# Editing a nanobody against a RelE/ParE family toxin

The target is a type II toxin-antitoxin system RelE/ParE family toxin from Bacteroidota.

Target sequence: MKSGFNIIWSDEAKNNLLCIIDYFETNWNEKGLRNFFEKFEKTLQLISQNPQIFRLTNKRKNVRKCVFSKQTSIYYKFENNKVYLITLFDNRQNPKRLKILKVK

Starting nanobody, numbered sequentially along the chain: QVQLQESGGGLVQAGSSLRLACAATGSISSFLSTGWYRQAPGKQRGMVAIIYPAGLTEYADSVKGRFTISRDNAKNTVYLQMNSLKPEDTATYYCHAEIFRGDGNVRGRTEYWGQGTQVTVSS

Here is the predicted structure of the unmutated complex.
């Protein structure tokens, strides 16, 4: 608890992860999925310990963006010793599911 | 080939706790998901809890707050801590794993099931 912020998953971020897994499966890319999870876990650990490390992308909502890869970005905010994972955007996942979760 | 071996079931009184363990052969780092399903007599097999490699967990509504799934990669084992057991938790509990095998082929998810362990909760 003292060594890092607690990670809180939004429903949207949970669904995004499942879609990313589905993408790797559909493309028969086991090595890519393993590499994704290794990097993802390390990146979450970094954010947990130093949540201000990535730049703000929306000052009004205090949202930060981690450009994880060419295809994947992690959107989060933090406060009160918690990191809130808002969205995992990946241009390889189903765009329809992503747009459904973004209400104007 | 992956083999799953459950342990920790038994007969307990309502309000008691049990911890189920599912030991896997092969590295669980290759697993898309590992989890627990249960089946009571006359019922369909239903999801209880799932854990993903990134530590994301999901629970059936009927067990939220009472059950906790966890994994120990060093022991290649997934655990289900069951607290505040109720008679309606009585079932055979099955360990389930999904492994994605993709080496550029048309292969997809492969499912593995354990033999099951009986949990019986008496009033």
């Amino acid at each position: 608890m003292k060594s890092g912020f607690n990670i809180i998953w939004s429903d949207e971020a949970k669904n995004n992860l499942l879609c990313i897994i589905d993408y790797f499966e559909t493309n028969w890319n086991e090595k890519g999925l393993r590499n994704f999870f290794e990097k993802f876990e390390k990146t979450l650990q970094l954010i947990s310990q130093n949540p201000q490390i990535f730049r703000l992308t929306n000052k009004r909502k205090n949202v930060r963006k981690c450009v994880f890869s060419k295809q994947t970005s992690i959107y989060y905010k933090f406060e009160n010793n918690k990191v809130y994972l808002i969205t995992l955007f990946d241009n390889r996942q189903n765009p329809k599911r992503l747009k459904i979760l973004k209400v104007k | 080939q992956v083999q799953l071996q459950e342990s920790g079931g038994g007969l307990v009184q309502a309000g008691s706790s049990l911890r189920l363990a599912c030991a896997a052969t092969g590295s669980i780092s290759s697993f898309l998901s590992t989890g627990w399903y249960r089946q009571a007599p006359g019922k369909q097999r239903g999801m209880v809890a799932i854990i993903y490699p990134a530590g994301l967990t999901e629970y059936a509504d009927s067990v939220k707050g009472r059950f906790t799934i966890s994994r120990d990669n060093a022991k290649n084992t997934v655990y289900l801590q069951m607290n505040s057991l109720k008679p309606e938790d009585t079932a055979t509990y099955y360990c389930h794993a999904e492994i994605f095998r993709g080496d550029g082929n048309v292969r997809g998810r492969t499912e593995y099931w354990g033999q099951g362990t009986q949990v019986t909760v008496s009033s």

All structures and binding outcomes here are computational estimates, and none has been measured.

## CDR2 and the target's aromatic residues

Problem: The edit P53L replaces a CDR2 proline that rests against target F37. Is this mutant predicted to outperform its parent, the starting design?

Solution: No, predicted performance is on par, and the parent stays. The mutant cannot be placed reliably on the target, so what the leucine touches is unknown.

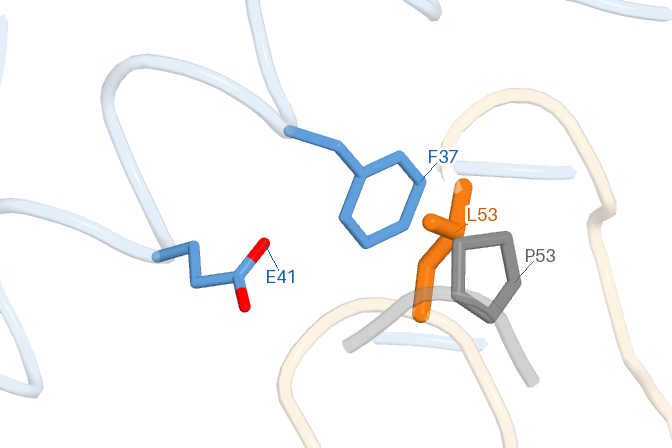
P53L beside target F37 and E41, with the old side chain in gray, the new one in orange and target residues in blue. The close-ups each come from a single predicted structure, whose polar contacts are dashed; the discussion ignores those that don't recur across predictions.

Problem: Binder A54 lies against target F40 and makes a backbone hydrogen bond to target E41. With A54T, does the modelled binder become less sticky?

Solution: No, it is predicted to become stickier, and this mutant becomes the parent. T54 gives up the hydrogen bond but meets target W9, L17, F37 and F40. Elsewhere, binder L32 gains target F37, while binder F100 loses target F24. Threonine's small branched side chain probably fills a hydrophobic hollow that alanine leaves partly empty.

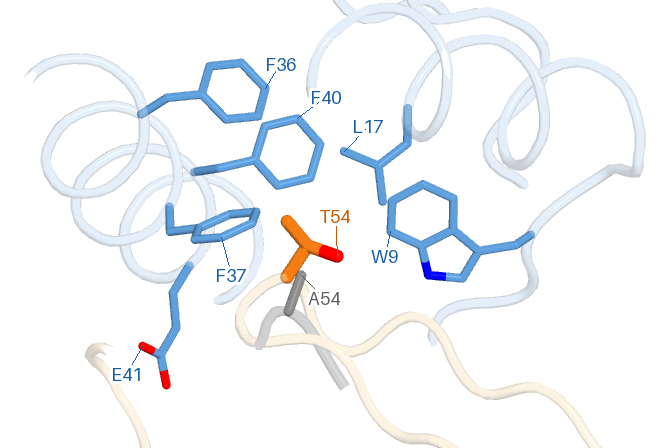
A54T among target W9, L17, F37, F40 and E41.

Problem: With T54 in place, binder P53 still leans on target F37. If we introduce P53L now, should we expect an improvement?

Solution: No, expect a large decline, so proline stays. Again there is no dependable bound structure. Proline's rigid ring may help position T54, which could explain why the same edit matters little beside alanine.

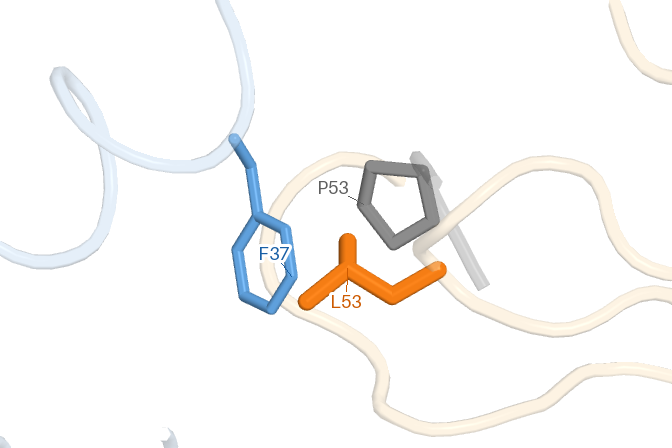
P53L next to target F37.

## CDR1 and its neighbours around target F37

Problem: This mutant combines L32V in CDR1 with P53M and L56Q in CDR2. In the parent, L32 touches target I21 and F37, P53 touches target F37, and L56 lies along target W9, K14 and L17. Do the edits disrupt the modelled association?

Solution: Yes, predicted association is severely disrupted, and the parent stands. The new contacts cannot be read with confidence. A polar glutamine may suit the greasy surface poorly, but the lost proline or the shorter residue at 32 could also be responsible.

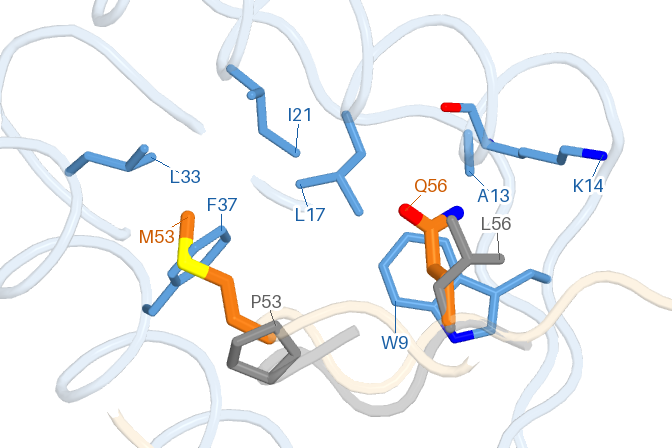
L56Q and P53M, laid onto the parent's pose, near target W9, K14, L17 and F37.

Problem: Next come F31L and L32M in CDR1, with I99L in CDR3. Binder F31 grazes target F37, L32 meets target I21 and F37, and I99 has no lasting target contact. Is it fair to say this mutant outperforms the parent in the predictions?

Solution: No, it is predicted to underperform badly and is dropped. No trustworthy binding arrangement emerges. All the edits preserve hydrophobic character, so side-chain shape may matter here, though no single edit can be blamed.

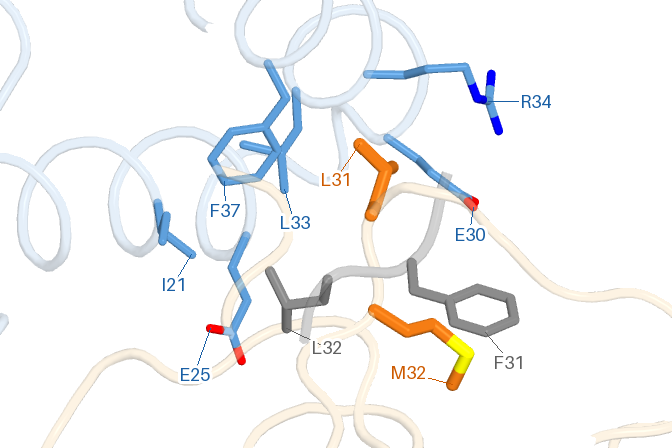
F31L and L32M near target I21, L33, R34 and F37.

Problem: In CDR1, S29 makes no consistent target contact and S30 just brushes target R34. With S29G and S30L, is the binder expected to become less sticky?

Solution: No, it is expected to be stickier, and both edits carry forward. L30 nestles against target E30, L33, R34 and F37, while G29 skims target E30 and R34. Binder L32, Y52 and L56 lose their contacts with target I21, L18 and L17, respectively. Leucine plausibly covers nonpolar parts of the target helix that serine cannot, and glycine may help the loop turn, but their contributions are not separated.

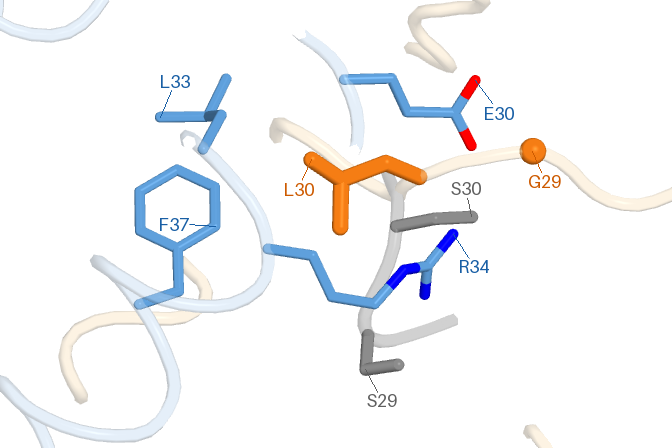
S30L and S29G against target E30, L33, R34 and F37, with the old binder laid onto the new pose.

## CDR3 and the region of target E25 and W28

Problem: F100H, R107Y and R109F all fall in CDR3. Binder F100 sits against target E25, W28 and E30, R107 lies on target W28, and R109 forms a salt bridge with target E25. Should we expect the binder to improve?

Solution: No, expect a steep decline, and the parent is kept. The mutant's placement is uncertain. Phenylalanine cannot form the salt bridge and histidine offers less nonpolar surface at 100, so either could contribute, as could the change at 107.

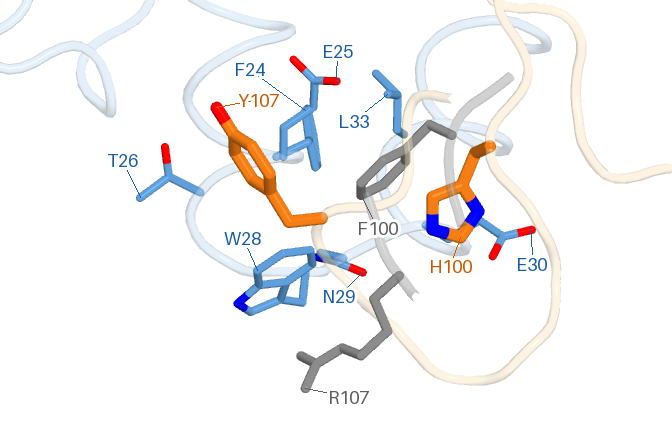
F100H and R107Y, overlaid on the parent's pose, near target E25, W28 and E30.

Problem: Binder F31 has only a glancing contact with target F37, while R107 rests on target W28. Do F31W and R107H disrupt the predicted association?

Solution: Yes, the computed association suffers greatly, and neither edit is kept. Without a reliable complex, the cause is open. Histidine may lack arginine's reach, or tryptophan may crowd CDR1.

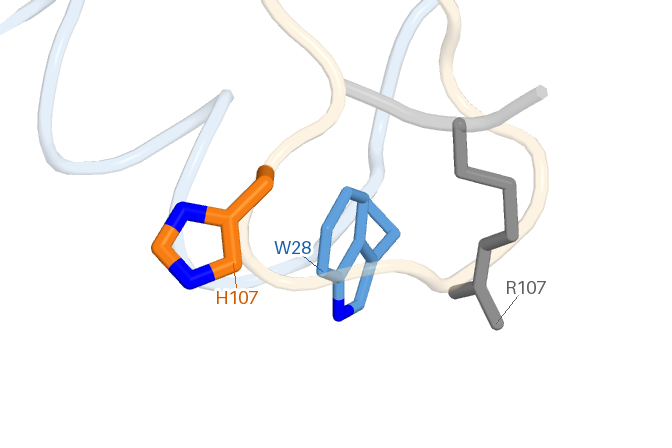
R107H, laid onto the parent's pose, beside target W28.

Problem: E98V removes a negative charge from a CDR3 position with no persistent target contact. Does this mutant outperform the parent in predicted binding?

Solution: No, the two are predicted to be about level, so the parent stays. Valine makes no regular contact either, which fits a position outside the interface.

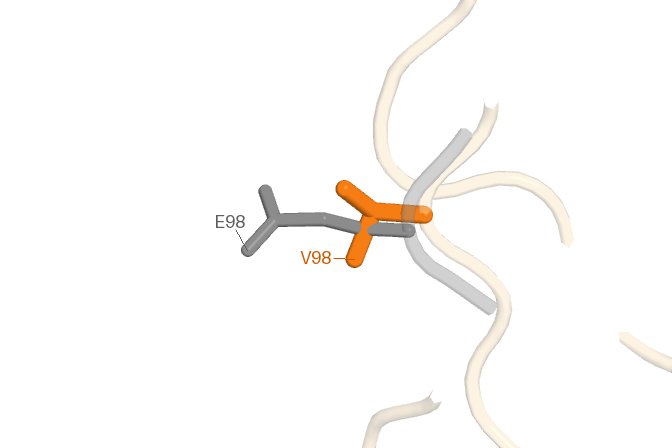
E98V, with no target residue close enough to draw.

## Across the binding loops

Problem: Consider G29R, L32M and R109F. Binder G29 lightly touches target E30 and R34, L32 contacts target F37, and R109 pairs with the charge of target E25. Does the modelled binder lose stickiness?

Solution: Yes, it is predicted to be far less sticky and is set aside. Its contacts are unresolved. L32M and R109F each appear in an earlier mutant that fares poorly, but neither is tested alone. Losing the salt bridge is one plausible cost, and placing arginine near target R34 is another.

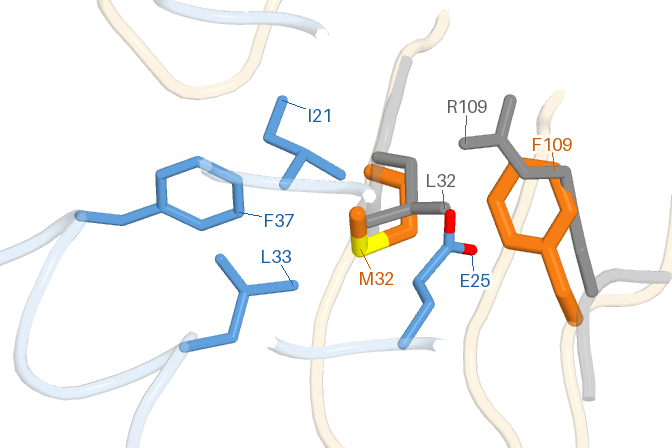
L32M and R109F, overlaid on the parent's pose, with target I21, E25, L33 and F37.

Problem: Binder L56 touches target W9 and K14, G102 makes a backbone hydrogen bond to target E30, and G108 grazes target W28. If we introduce L56M, G102L and G108D, should we expect a gain?

Solution: No, expect a large loss, leaving the parent unchanged. The modelling finds no convincing fit. Glycine permits backbone shapes that other residues resist, so CDR3 may be distorted, although the methionine could also matter.

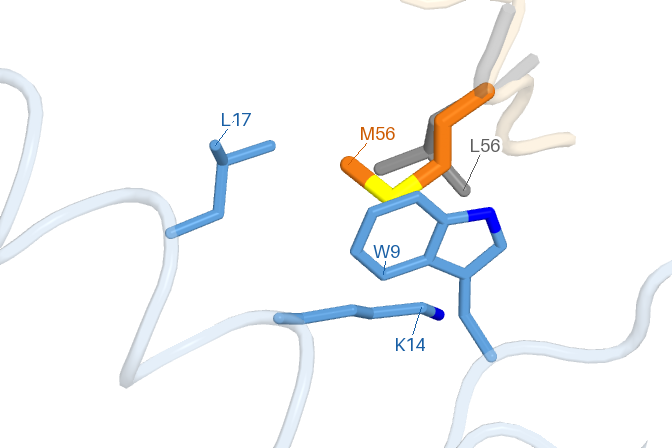
L56M beside target W9, K14 and L17.

Problem: L32I moves the branch point of a CDR1 side chain that rests against target F37. Does it disrupt the modelled association?

Solution: No, association is predicted to strengthen, and this mutant becomes the parent. I32 keeps target F37 and recovers the contact with target I21. Since leucine and isoleucine are the same size, the gain probably comes from shape.

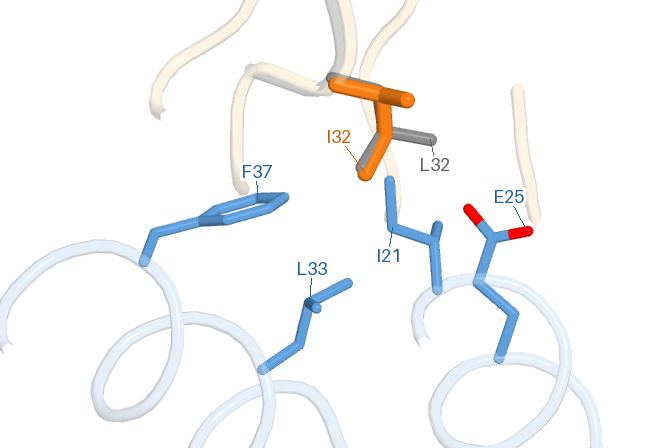
L32I among target I21, E25, L33 and F37.

Problem: This mutant carries P53R, L56W and F100K. Binder P53 meets target F37, L56 meets target W9 and K14, and F100 meets target E25, W28 and E30. Is it predicted to outperform the parent?

Solution: No, it falls far short in predicted binding and is discarded. No bound position is credible enough to interpret. Charged residues replace nonpolar ones at 53 and 100, and a bulky ring arrives at 56, any of which might spoil the fit.

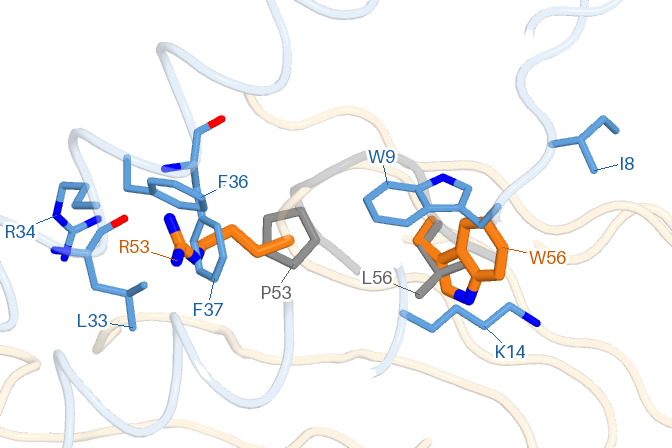
L56W and P53R, laid onto the parent's pose, near target W9, K14, R34 and F37.

## CDR3's outer residues, CDR1 and CDR2

Problem: Binder G104, in CDR3, has no sustained contact with the target. With G104V, is the binder expected to become less sticky?

Solution: Yes, it is predicted to be less sticky, so glycine stays. Valine also makes no stable contact, so the contacts do not explain the decline. The loop may need glycine's flexibility.

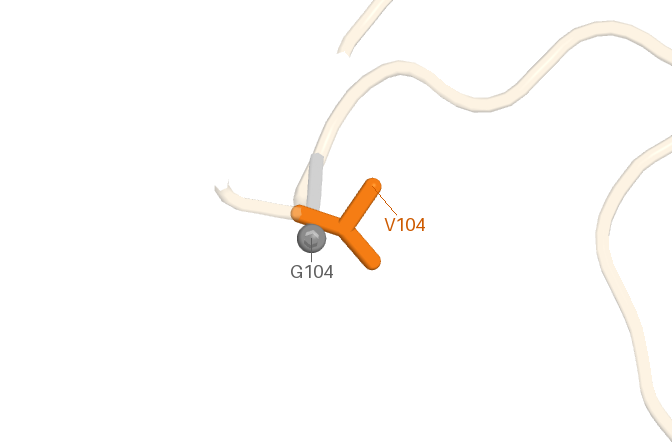
G104V, with no target residue near enough to show.

Problem: F31I changes a CDR1 residue that brushes target F37, while E98V and V106Y change CDR3 residues with no regular target contact. Should we expect the combination to improve the binder?

Solution: Yes, improvement is expected, and all three edits enter the parent. I31 still only brushes target F37, and V98 and Y106 form no lasting contacts. Binder R109 now lies against target E25 in addition to forming its salt bridge. The benefit may come indirectly through loop shape. E98V alone makes little difference in an earlier parent, and credit here cannot be assigned.

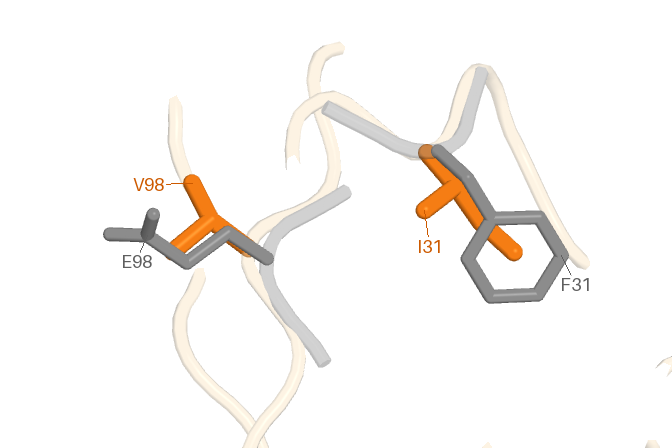
F31I and E98V, with no target residue within drawing range.

Problem: Binder L30 lies against target E30, L33, R34 and F37, I31 skims target F37, and L56 now touches target W9, K14 and L17. Do L30N, I31L and L56Y disrupt the predicted association?

Solution: Yes, predicted association drops sharply, and the parent is retained. The mutant has no well-defined place on the target. Polar asparagine probably covers the helix less well than leucine, though the other edits may share the blame.

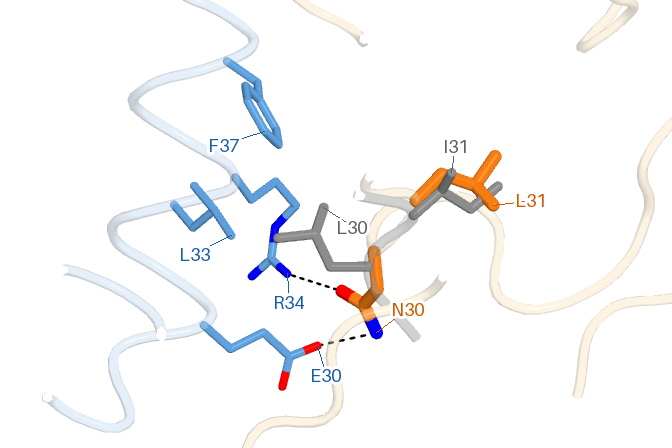
L30N and I31L near target E30, L33, R34 and F37.

## What this target wants from a binder

The best design carries S29G, S30L, F31I, L32I, A54T, E98V and V106Y. It is predicted to bind far better than the start, and its interface is modelled with confidence.

Final sequence: QVQLQESGGGLVQAGSSLRLACAATGSIGLIISTGWYRQAPGKQRGMVAIIYPTGLTEYADSVKGRFTISRDNAKNTVYLQMNSLKPEDTATYYCHAVIFRGDGNYRGRTEYWGQGTQVTVSS

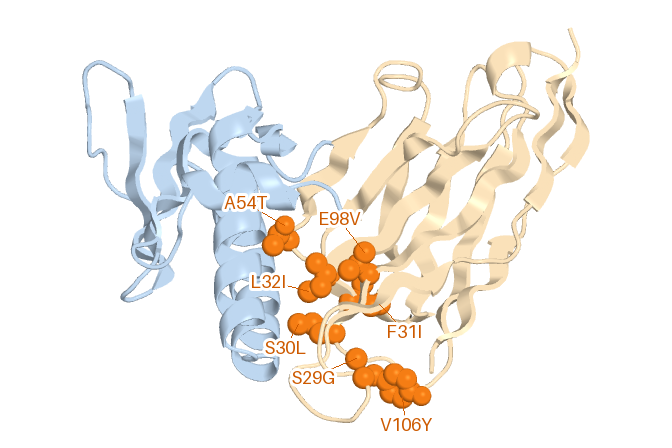
The final complex, with the target in pale blue, the binder in pale orange and side chains that differ from the start as orange spheres.

The predictions favor compact, largely nonpolar side chains around target F37, supplied by binder L30, I32, P53 and T54. The clearest evidence is for the β-branched residues, each tested alone: isoleucine at 32, which also reaches target I21, and threonine at 54, which also reaches target W9, L17 and F40. Binder L56 and Y52 extend this surface toward target K14 and L18.

In CDR3, the favored design keeps an aromatic F100, the long side chain of R107 on target W28, a positive R109 opposite target E25, and the backbone hydrogen bond from G102 to target E30. Binder D103 sits near the like charge of target E30, a possible liability that remains untested.

The predictions argue against valine in place of binder G104, and against leucine at 53 once T54 is present. Every mutant that changes binder L56, F100, R107 or R109 also fares far worse, although always with other edits alongside, so keeping those residues is the cautious choice.